Researcher: A phenylalanine on a loop of the target, GTP pyrophosphokinase from the Bacillus cereus group, sits among several side chains of a 73-residue minibinder.

The target sequence: MLLSKQALDKREILISKSKRIAFALEKATELHFGQVRKASKYSFMEHPIAVAYTLLIAGASEELIIAGILHDTVEDTSYTLKQLSEDFGNSVAILVASNTEKKYNEDGRERSWDDRKLDTIIGMSTKTPEEIMLLIADKLDNIVSLQHIAKTVEFQGEKFNKYFKRGINDQIWYFVEISKRLKINTNTPDFFYVYLDEVEKFVAEYKNRI

The starting binder: MEDKLTPKEKENALKMTEELAEAGVEFNKLDSEGKLTPEKKEELYQQAADIHDKYRGKGSKYFEEKIEANKNQ

Co-folded model of the target and the binder:
């Protein structure tokens, strides 16, 4: 399957919600052409579909759901925030921008993993409620995906670091730091408890495993 | 009420996105195996453009630009 059964079902539900959501899915599929999820044979579209569906069931606005669909298009493709604003409006472009990492310094040097993740953690204090919802939905799918990869690598005798620059303990650090900020941020939506539950499961299973 | 797709529009959107994903995964597979020649790349981009035309009745500016960029490399 080029998409998992779950992703196929979620896509059908999302497409049925509105023409704008359907067009966003079409655009994201076009832009992510030739991309696959790490350690997977599935299309990269598995991720934006999962993020958008999480936002849908959390009661997000149409524009936030569309931002979930498109949230990696500027970061991972040639699509620009200007093009995104022209195609889907400035509100969607602002939301996508809030979840887009700065990969390079002004001098063109690539920024470290630590610096990029610290930007996210520090920047949470100034995010709006919708920007926090987008962040949570994105990171929730990252945790679920990492759990699957970690299980698959163990079954096949492959090392986790084959697919990621940083090991599981660094990933745990990042998810835990996000949860700490969510607990104290006044804009944190109620559904963050789903994220917290997944972080606790991931820590319990994988903390300090070889 | 949200502006929704008709049943036929929904069927077309599902089919188009599925066929684009299939071509995209093949593109990735060939690239990862070192088998994505410029000719094969153009073929797959043209296939993607044709899929878009089949379901939307017009070409894709995105894939047309990819085809042109590939020729200029």
């Amino acid at each position: 399957m080029l998409l998992s059964k779950q992703a196929l079902d979620k896509r059908e539900i999302l497409i049925s919600k509105s023409k704008r959501i359907a067009f966003a899915l079409e655009k994201a599929t076009e832009l992510h052409f030739g991309q696959v999820r790490k350690a997977s044979k599935y299309s990269f579209m598995e991720h934006p579909i999962a993020v958008a569906y999480t936002l849908l069931i959390a009661g997000a606005s149409e524009e936030l759901i569309i931002a979930g669909i498109l949230h990696d298009t500027v970061e991972d493709t040639s699509y620009t925030l200007k093009q995104l604003s022209e195609d889907f409006g400035n509100s969607v472009a602002i939301l996508v921008a809030s979840n887009t990492e700065k990969k390079y310094n002004e001098d063109g040097r690539e920024r470290s993993w630590d610096d990029r993740k610290l930007d996210t953690i520090i920047g949470m204090s100034t995010k709006t409620p919708e920007e926090i919802m987008l962040l949570i939905a994105d990171k929730l799918d990252n945790i679920v995906s990492l759990q699957h990869i970690a299980k698959t690598v163990e079954f096949q005798g492959e090392k986790f670091n084959k697919y990621f620059k940083r090991g599981i303990n660094d990933q745990i650090w990042y998810f835990v730091e996000i949860s700490k900020r969510l607990k104290i941020n006044t804009n944190t939506p109620d559904f963050f408890y789903v994220y917290l539950d997944e972080v606790e499961k991931f820590v319990a299973e994988y903390k300090n495993r070889i | 009420m949200e502006d929704k797709l008709t049943p036929k529009e929904k069927e077309n959107a599902l089919k188009m996105t599925e066929e684009l994903a299939e071509a995209g995964v093949e593109f990735n597979k060939l690239d990862s195996e070192g088998k994505l020649t410029p000719e094969k790349k153009e073929e797959l981009y043209q296939q993607a453009a044709d899929i878009h035309d089949k379901y939307r009745g017009k070409g894709s500016k995105y894939f047309e630009e990819k085809i042109e960029a590939n020729k200029n490399q």

Modeller: That is the target's Phe33, met by all three binder helices. Every structure and outcome here is computed, and none is measured.

Researcher: Take Arg56Met/Ser60Asp. The binder's Arg56 forms a salt bridge with target Glu26, and its Ser60 hydrogen-bonds to target Glu30.

Modeller: By the model, this variant is less likely to bind, so the start remains the running best. Met56 only grazes Glu26, and Asp60 puts negative charge near both glutamates. Lost attraction and added repulsion could each contribute.

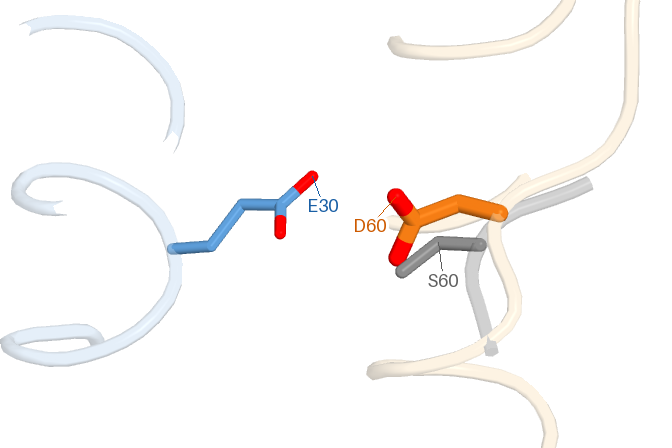
Ser60Asp beside target Glu30, with the old side chain gray, the new one orange and target residues blue. Each close-up shows one of several predicted models, with close polar atoms joined by dashes; the text follows the consensus of the predictions, so the two can differ.

Researcher: And Lys4Glu/Asn28Asp? Binder Lys4 skims the target from Ser16 to Lys19. Binder Asn28 rests against target Gly34 and Val36, hydrogen-bonding to the Gly34 backbone.

Modeller: Predicted binding becomes less likely, and neither replacement is kept. Glu4 just brushes Lys19, while Asp28 retains only Val36. Aspartate lacks asparagine's amide donor, which may explain the missing hydrogen bond.

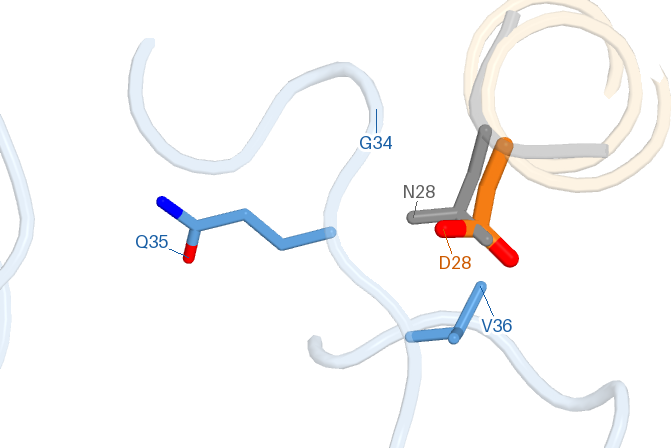
Asn28Asp with target Gly34, Gln35 and Val36.

Researcher: What about Glu2Ser/Lys4Glu? Binder Glu2 has no stable contact, and Lys4 skims that same stretch.

Modeller: The model finds this far more likely to bind, and it becomes the running best. Ser2 makes a backbone hydrogen bond to target Lys19, and binder Leu5 gains target Ser18. Glu4 hardly touches, but its charge may suit the target's Lys17 and Lys19. Neither replacement is isolated, though this casts suspicion on Asp28 in the previous variant.

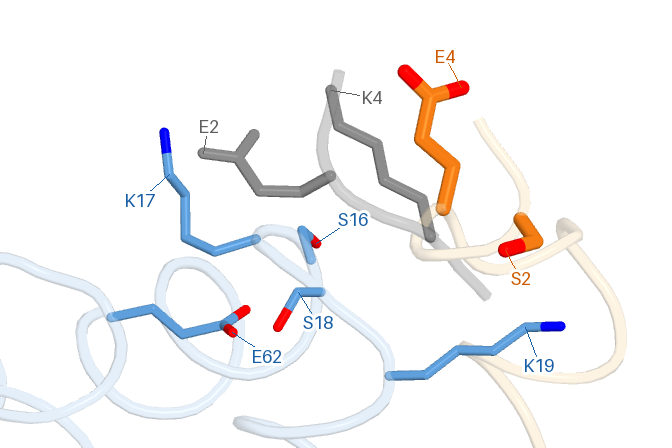
Lys4Glu and Glu2Ser with target Ser16 to Lys19 and Glu62.

Researcher: Consider Asp3Asn/Phe27Leu. Binder Asp3 pairs backbones with target Lys19 and lies near the like-charged target Glu62. Binder Phe27 leans on target Phe33 and Gly34.

Modeller: That is far less likely to bind, by the model, and is discarded. Asn3 keeps the backbone bond and adds a hydrogen bond to Glu62, but Leu27 scarcely reaches either partner. Losing the broad aromatic face seems the likelier cause.

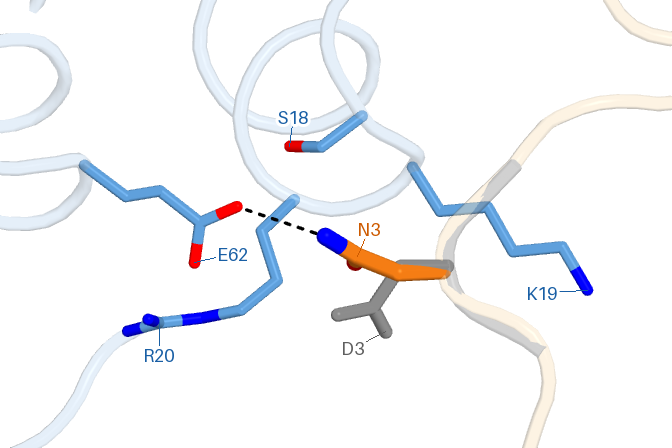
Asp3Asn with target Ser18, Lys19, Arg20 and Glu62.

Researcher: How about Asp3Glu/Glu18Ser? Asp3 sits as before, and binder Glu18 touches target Leu2 and forms a salt bridge with target Arg11.

Modeller: Binding is predicted to be more likely, so both join the running best. The longer Glu3 keeps the backbone bond and reaches Lys19 for a salt bridge, while binder Ser18 hydrogen-bonds to Arg11. Binder Met1 settles against target Ile21 and Glu62, and binder Ser2 trades its Lys19 bond for one to target Ser18. A better-seated N-terminus may account for the gain.

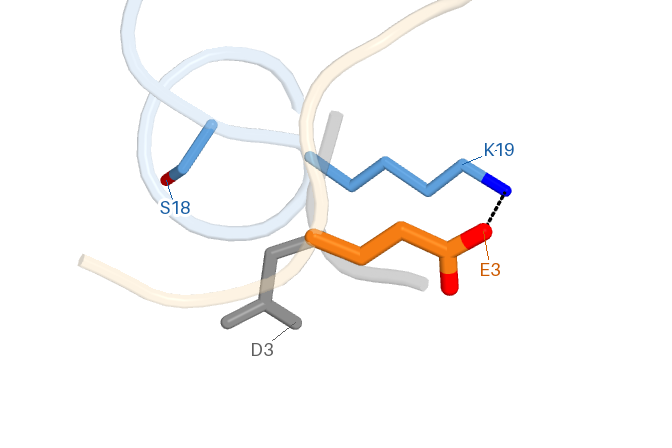
Asp3Glu with target Ser18 and Lys19.

Researcher: Take Leu14Glu/Leu20Ile. Binder Leu14 lies against target Glu12 and Ile15, and binder Leu20 against target Thr29.

Modeller: The model rates it less likely to bind, so both leucines stay. Ile20 keeps Thr29 and adds target Phe33. Glu14 keeps its neighbours and gains a backbone hydrogen bond to target Arg11, but an acid beside Glu12 and the nonpolar Ile15 is probably costly.

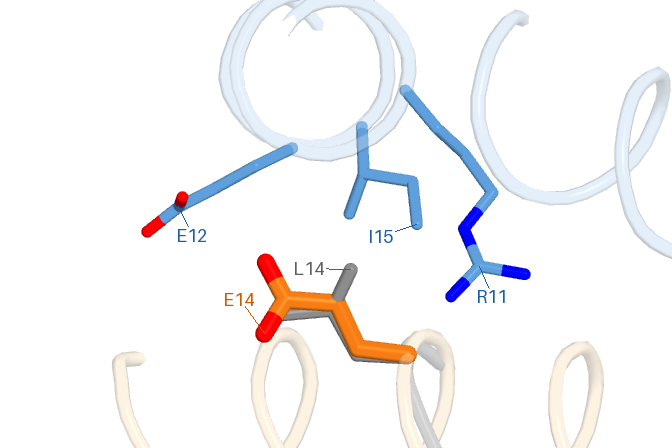
Leu14Glu with target Arg11, Glu12 and Ile15.

Researcher: And Thr17Asn/Leu20His? Binder Thr17 hydrogen-bonds to target Arg11 and nestles against it and target Glu26. Leu20 meets Thr29.

Modeller: This comes out less likely to bind and is set aside. Asn17 touches Arg11 without the hydrogen bond, and His20 only skirts Thr29 and Phe33. Both seem to fit more loosely.

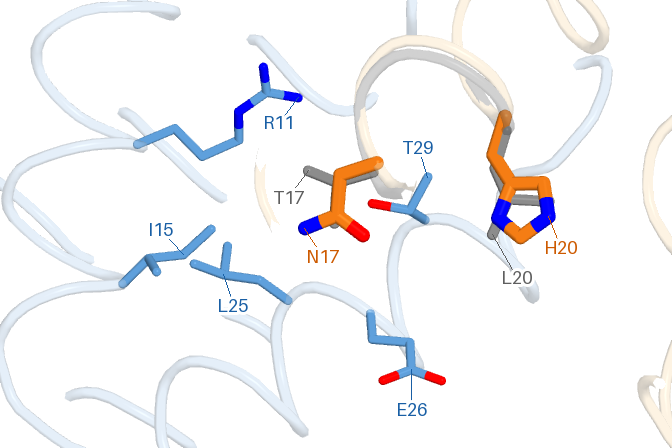
Thr17Asn and Leu20His with target Arg11, Ile15, Leu25, Glu26 and Thr29.

Researcher: What of Glu3His/Thr17Trp? Binder Glu3 holds target Lys19 by backbone and charge, and Thr17 sits between Arg11 and Glu26.

Modeller: The prediction is far less likely binding, and the running best stands. The model cannot place this binder with confidence, so new contacts are unknown. Histidine removes the negative charge, and tryptophan may be too bulky for threonine's place.

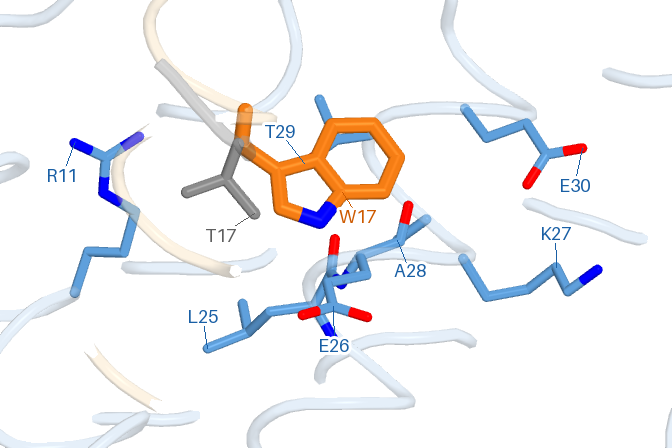
Thr17Trp, laid onto the earlier design's pose, with target Arg11 and Leu25 to Glu30.

Researcher: Consider Glu4Lys/Tyr62Lys. Binder Glu4 lightly brushes target Ser16 to Lys19, and binder Tyr62 covers target Glu30 and Leu31.

Modeller: By the model, it is far less likely to bind, so neither carries forward. Lys4 brushes the same stretch, Lys62 finds no lasting partner, and binder Ser2 loses its bond to target Ser18. Lost packing and positive charge near the target's lysines are both plausible causes.

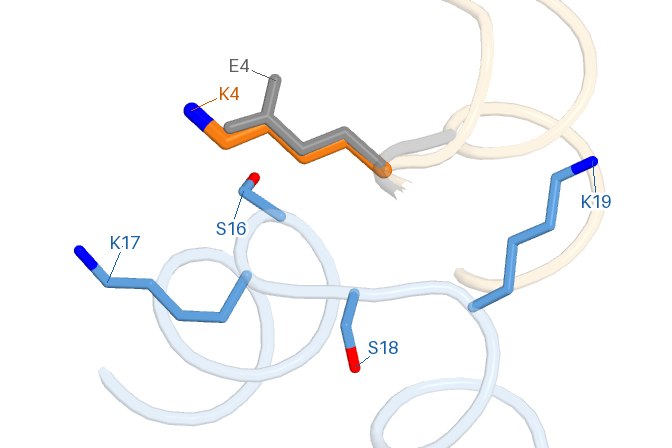
Glu4Lys with target Ser16, Lys17, Ser18 and Lys19.

Researcher: How does Glu9Tyr/Gly24Asn fare? Binder Glu9 now has a salt bridge to target Lys19, and binder Gly24 grazes target Phe33 and Gly34.

Modeller: It is predicted far less likely to bind and is dropped. Tyr9 lies on Lys19 and target Ala22, while Asn24 meets Phe33 and hydrogen-bonds to the Gly34 backbone. However, the salt bridge goes, along with binder Met1's contacts and Ser2's bond to target Ser18. Those losses may outweigh the gains.

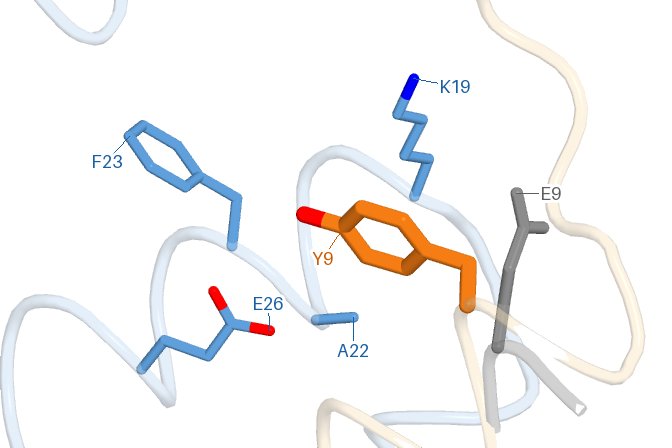
Glu9Tyr with target Lys19, Ala22, Phe23 and Glu26.

Researcher: And Thr17Ser/Gly24Met? Binder Thr17 hydrogen-bonds to Arg11, and Gly24 faces the Phe33 loop.

Modeller: The model makes binding far less likely, leaving the running best unchanged. No reliable pose emerges. Serine lacks threonine's methyl for packing, and methionine may crowd the loop, but the effects cannot be separated.

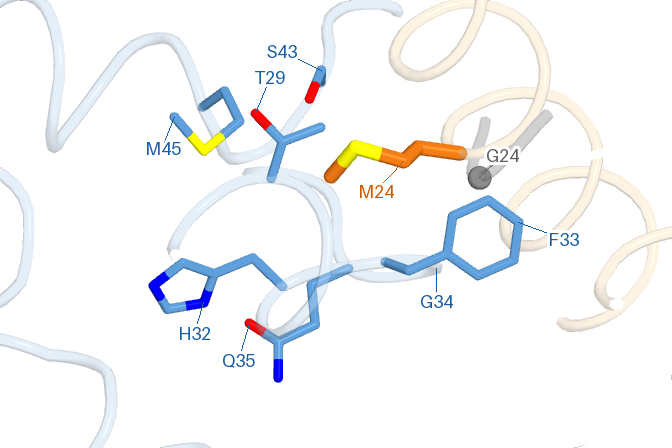
Gly24Met with target Thr29, His32 to Gln35, Ser43 and Met45.

Researcher: Take Ser2Arg/Glu3Leu. Binder Ser2 hydrogen-bonds to target Ser18 and Glu62 and touches target Arg20. Glu3 holds Lys19.

Modeller: Less likely to bind, says the model, so Ser2 and Glu3 remain. Arg2 has no settled contact, Leu3 keeps only the backbone bond, and binder Met1 comes away. This corner appears to suit a small polar residue followed by an acid.

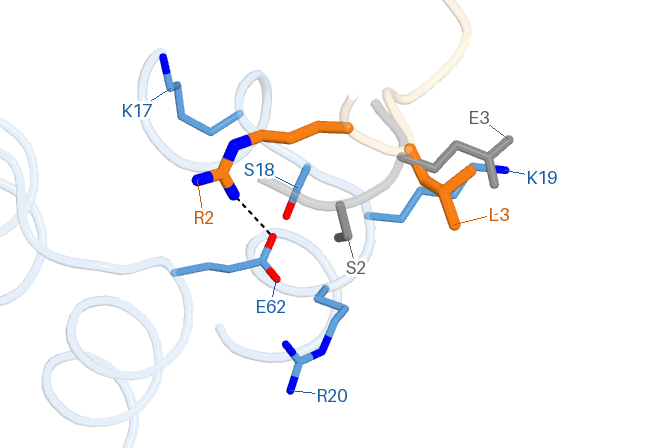
Ser2Arg and Glu3Leu with target Lys17 to Arg20 and Glu62.

Researcher: What about Glu9Tyr/Ser18Asn? Binder Glu9 pairs with target Lys19, and binder Ser18 hydrogen-bonds to target Arg11.

Modeller: Predicted binding is far less likely, and neither is adopted. Asn18 keeps the hydrogen bond and adds target Leu2, while Tyr9 rests on Lys19 without a salt bridge. The same N-terminal contacts vanish as in the other Tyr9 variant, which points to the tyrosine without isolating it.

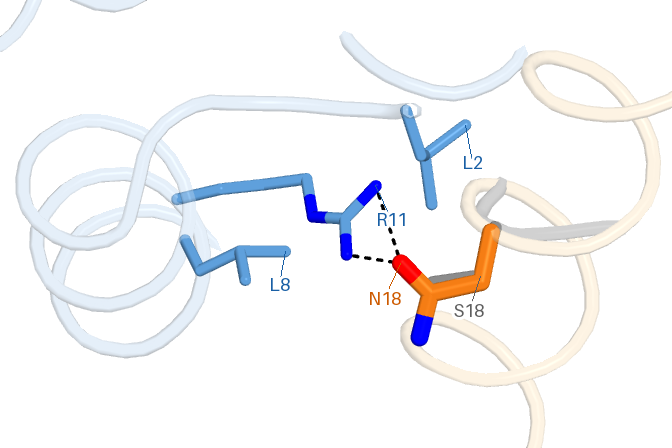
Ser18Asn with target Leu2, Leu8 and Arg11.

Researcher: And Ser60Asp/Tyr62Met? Binder Ser60 hydrogen-bonds to target Glu30, and binder Tyr62 covers Glu30 and Leu31.

Modeller: By the model, it is about as likely to bind, and the running best is retained. Met62 preserves the packing. Asp60 brings like charge near Glu30, perhaps offset by a new hydrogen bond from binder His52 to that glutamate. Asp60 can be tolerated, then, which hints that losing Arg56 mattered more in the first variant.

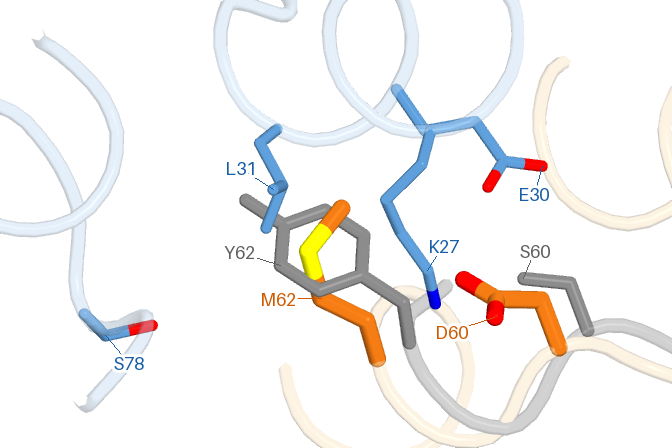
Tyr62Met and Ser60Asp with target Lys27, Glu30, Leu31 and Ser78.

Researcher: Consider Glu4Tyr/Phe27Lys. Binder Glu4 skims target Ser16 to Lys19, and binder Phe27 leans on Phe33 and Gly34.

Modeller: The model judges it less likely to bind, so it is not kept. Tyr4 meets target Lys17, Lys27 retains Phe33 but loses Gly34, and binder Ser2 loses its bond to target Ser18. Giving up either the ring at 27 or the acid at 4 could be responsible.

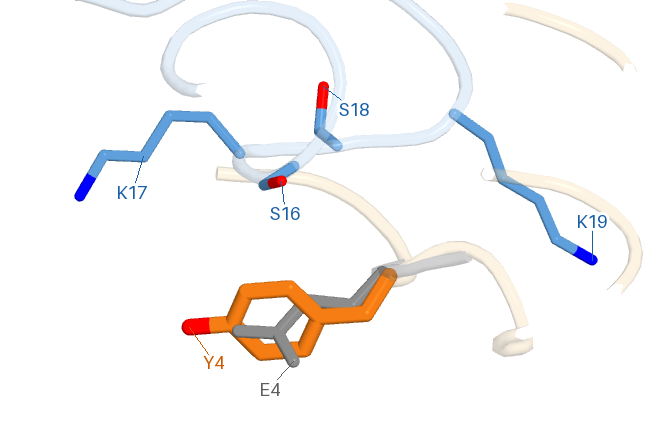
Glu4Tyr with target Ser16, Lys17, Ser18 and Lys19.

Researcher: Which design is best overall?

Modeller: Glu2Ser/Asp3Glu/Lys4Glu/Glu18Ser, which has a confidently predicted interface and is far more likely to bind than the start, by the model.

Its sequence: MSEELTPKEKENALKMTSELAEAGVEFNKLDSEGKLTPEKKEELYQQAADIHDKYRGKGSKYFEEKIEANKNQ

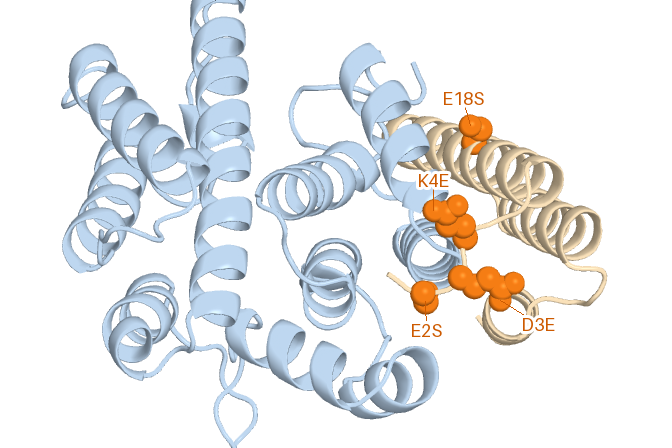
The whole final complex, target pale blue and binder pale orange, with side chains that differ from the start as orange spheres.

Researcher: So what does this target want from a binder?

Modeller: The replacements come in pairs, so single-position advice is inference. Around target Lys19, the predictions favor glutamates at binder positions 3, 4 and 9, with a small hydrogen-bonding Ser2 reaching target Ser18 and Glu62. Along the first helix, they favor nonpolar Leu14 and Leu20 against target Ile15 and Thr29, and compact hydroxyls, Thr17 and Ser18, toward target Arg11.

At the target's Phe33 loop, they favor aromatic Phe27, the amide of Asn28 and a bare Gly24. Binder Tyr45 and Phe63 also meet Phe33 but are never varied. Target Glu26 appears to suit a positive Arg56, while target Glu30 and Leu31 accept tyrosine or methionine at binder position 62.

The predictions argue against bulk at binder positions 2, 17 and 24, an acid at 14 or 28, lysine at 4 or 62, and trading away the salt bridges to target Lys19, even for extra packing.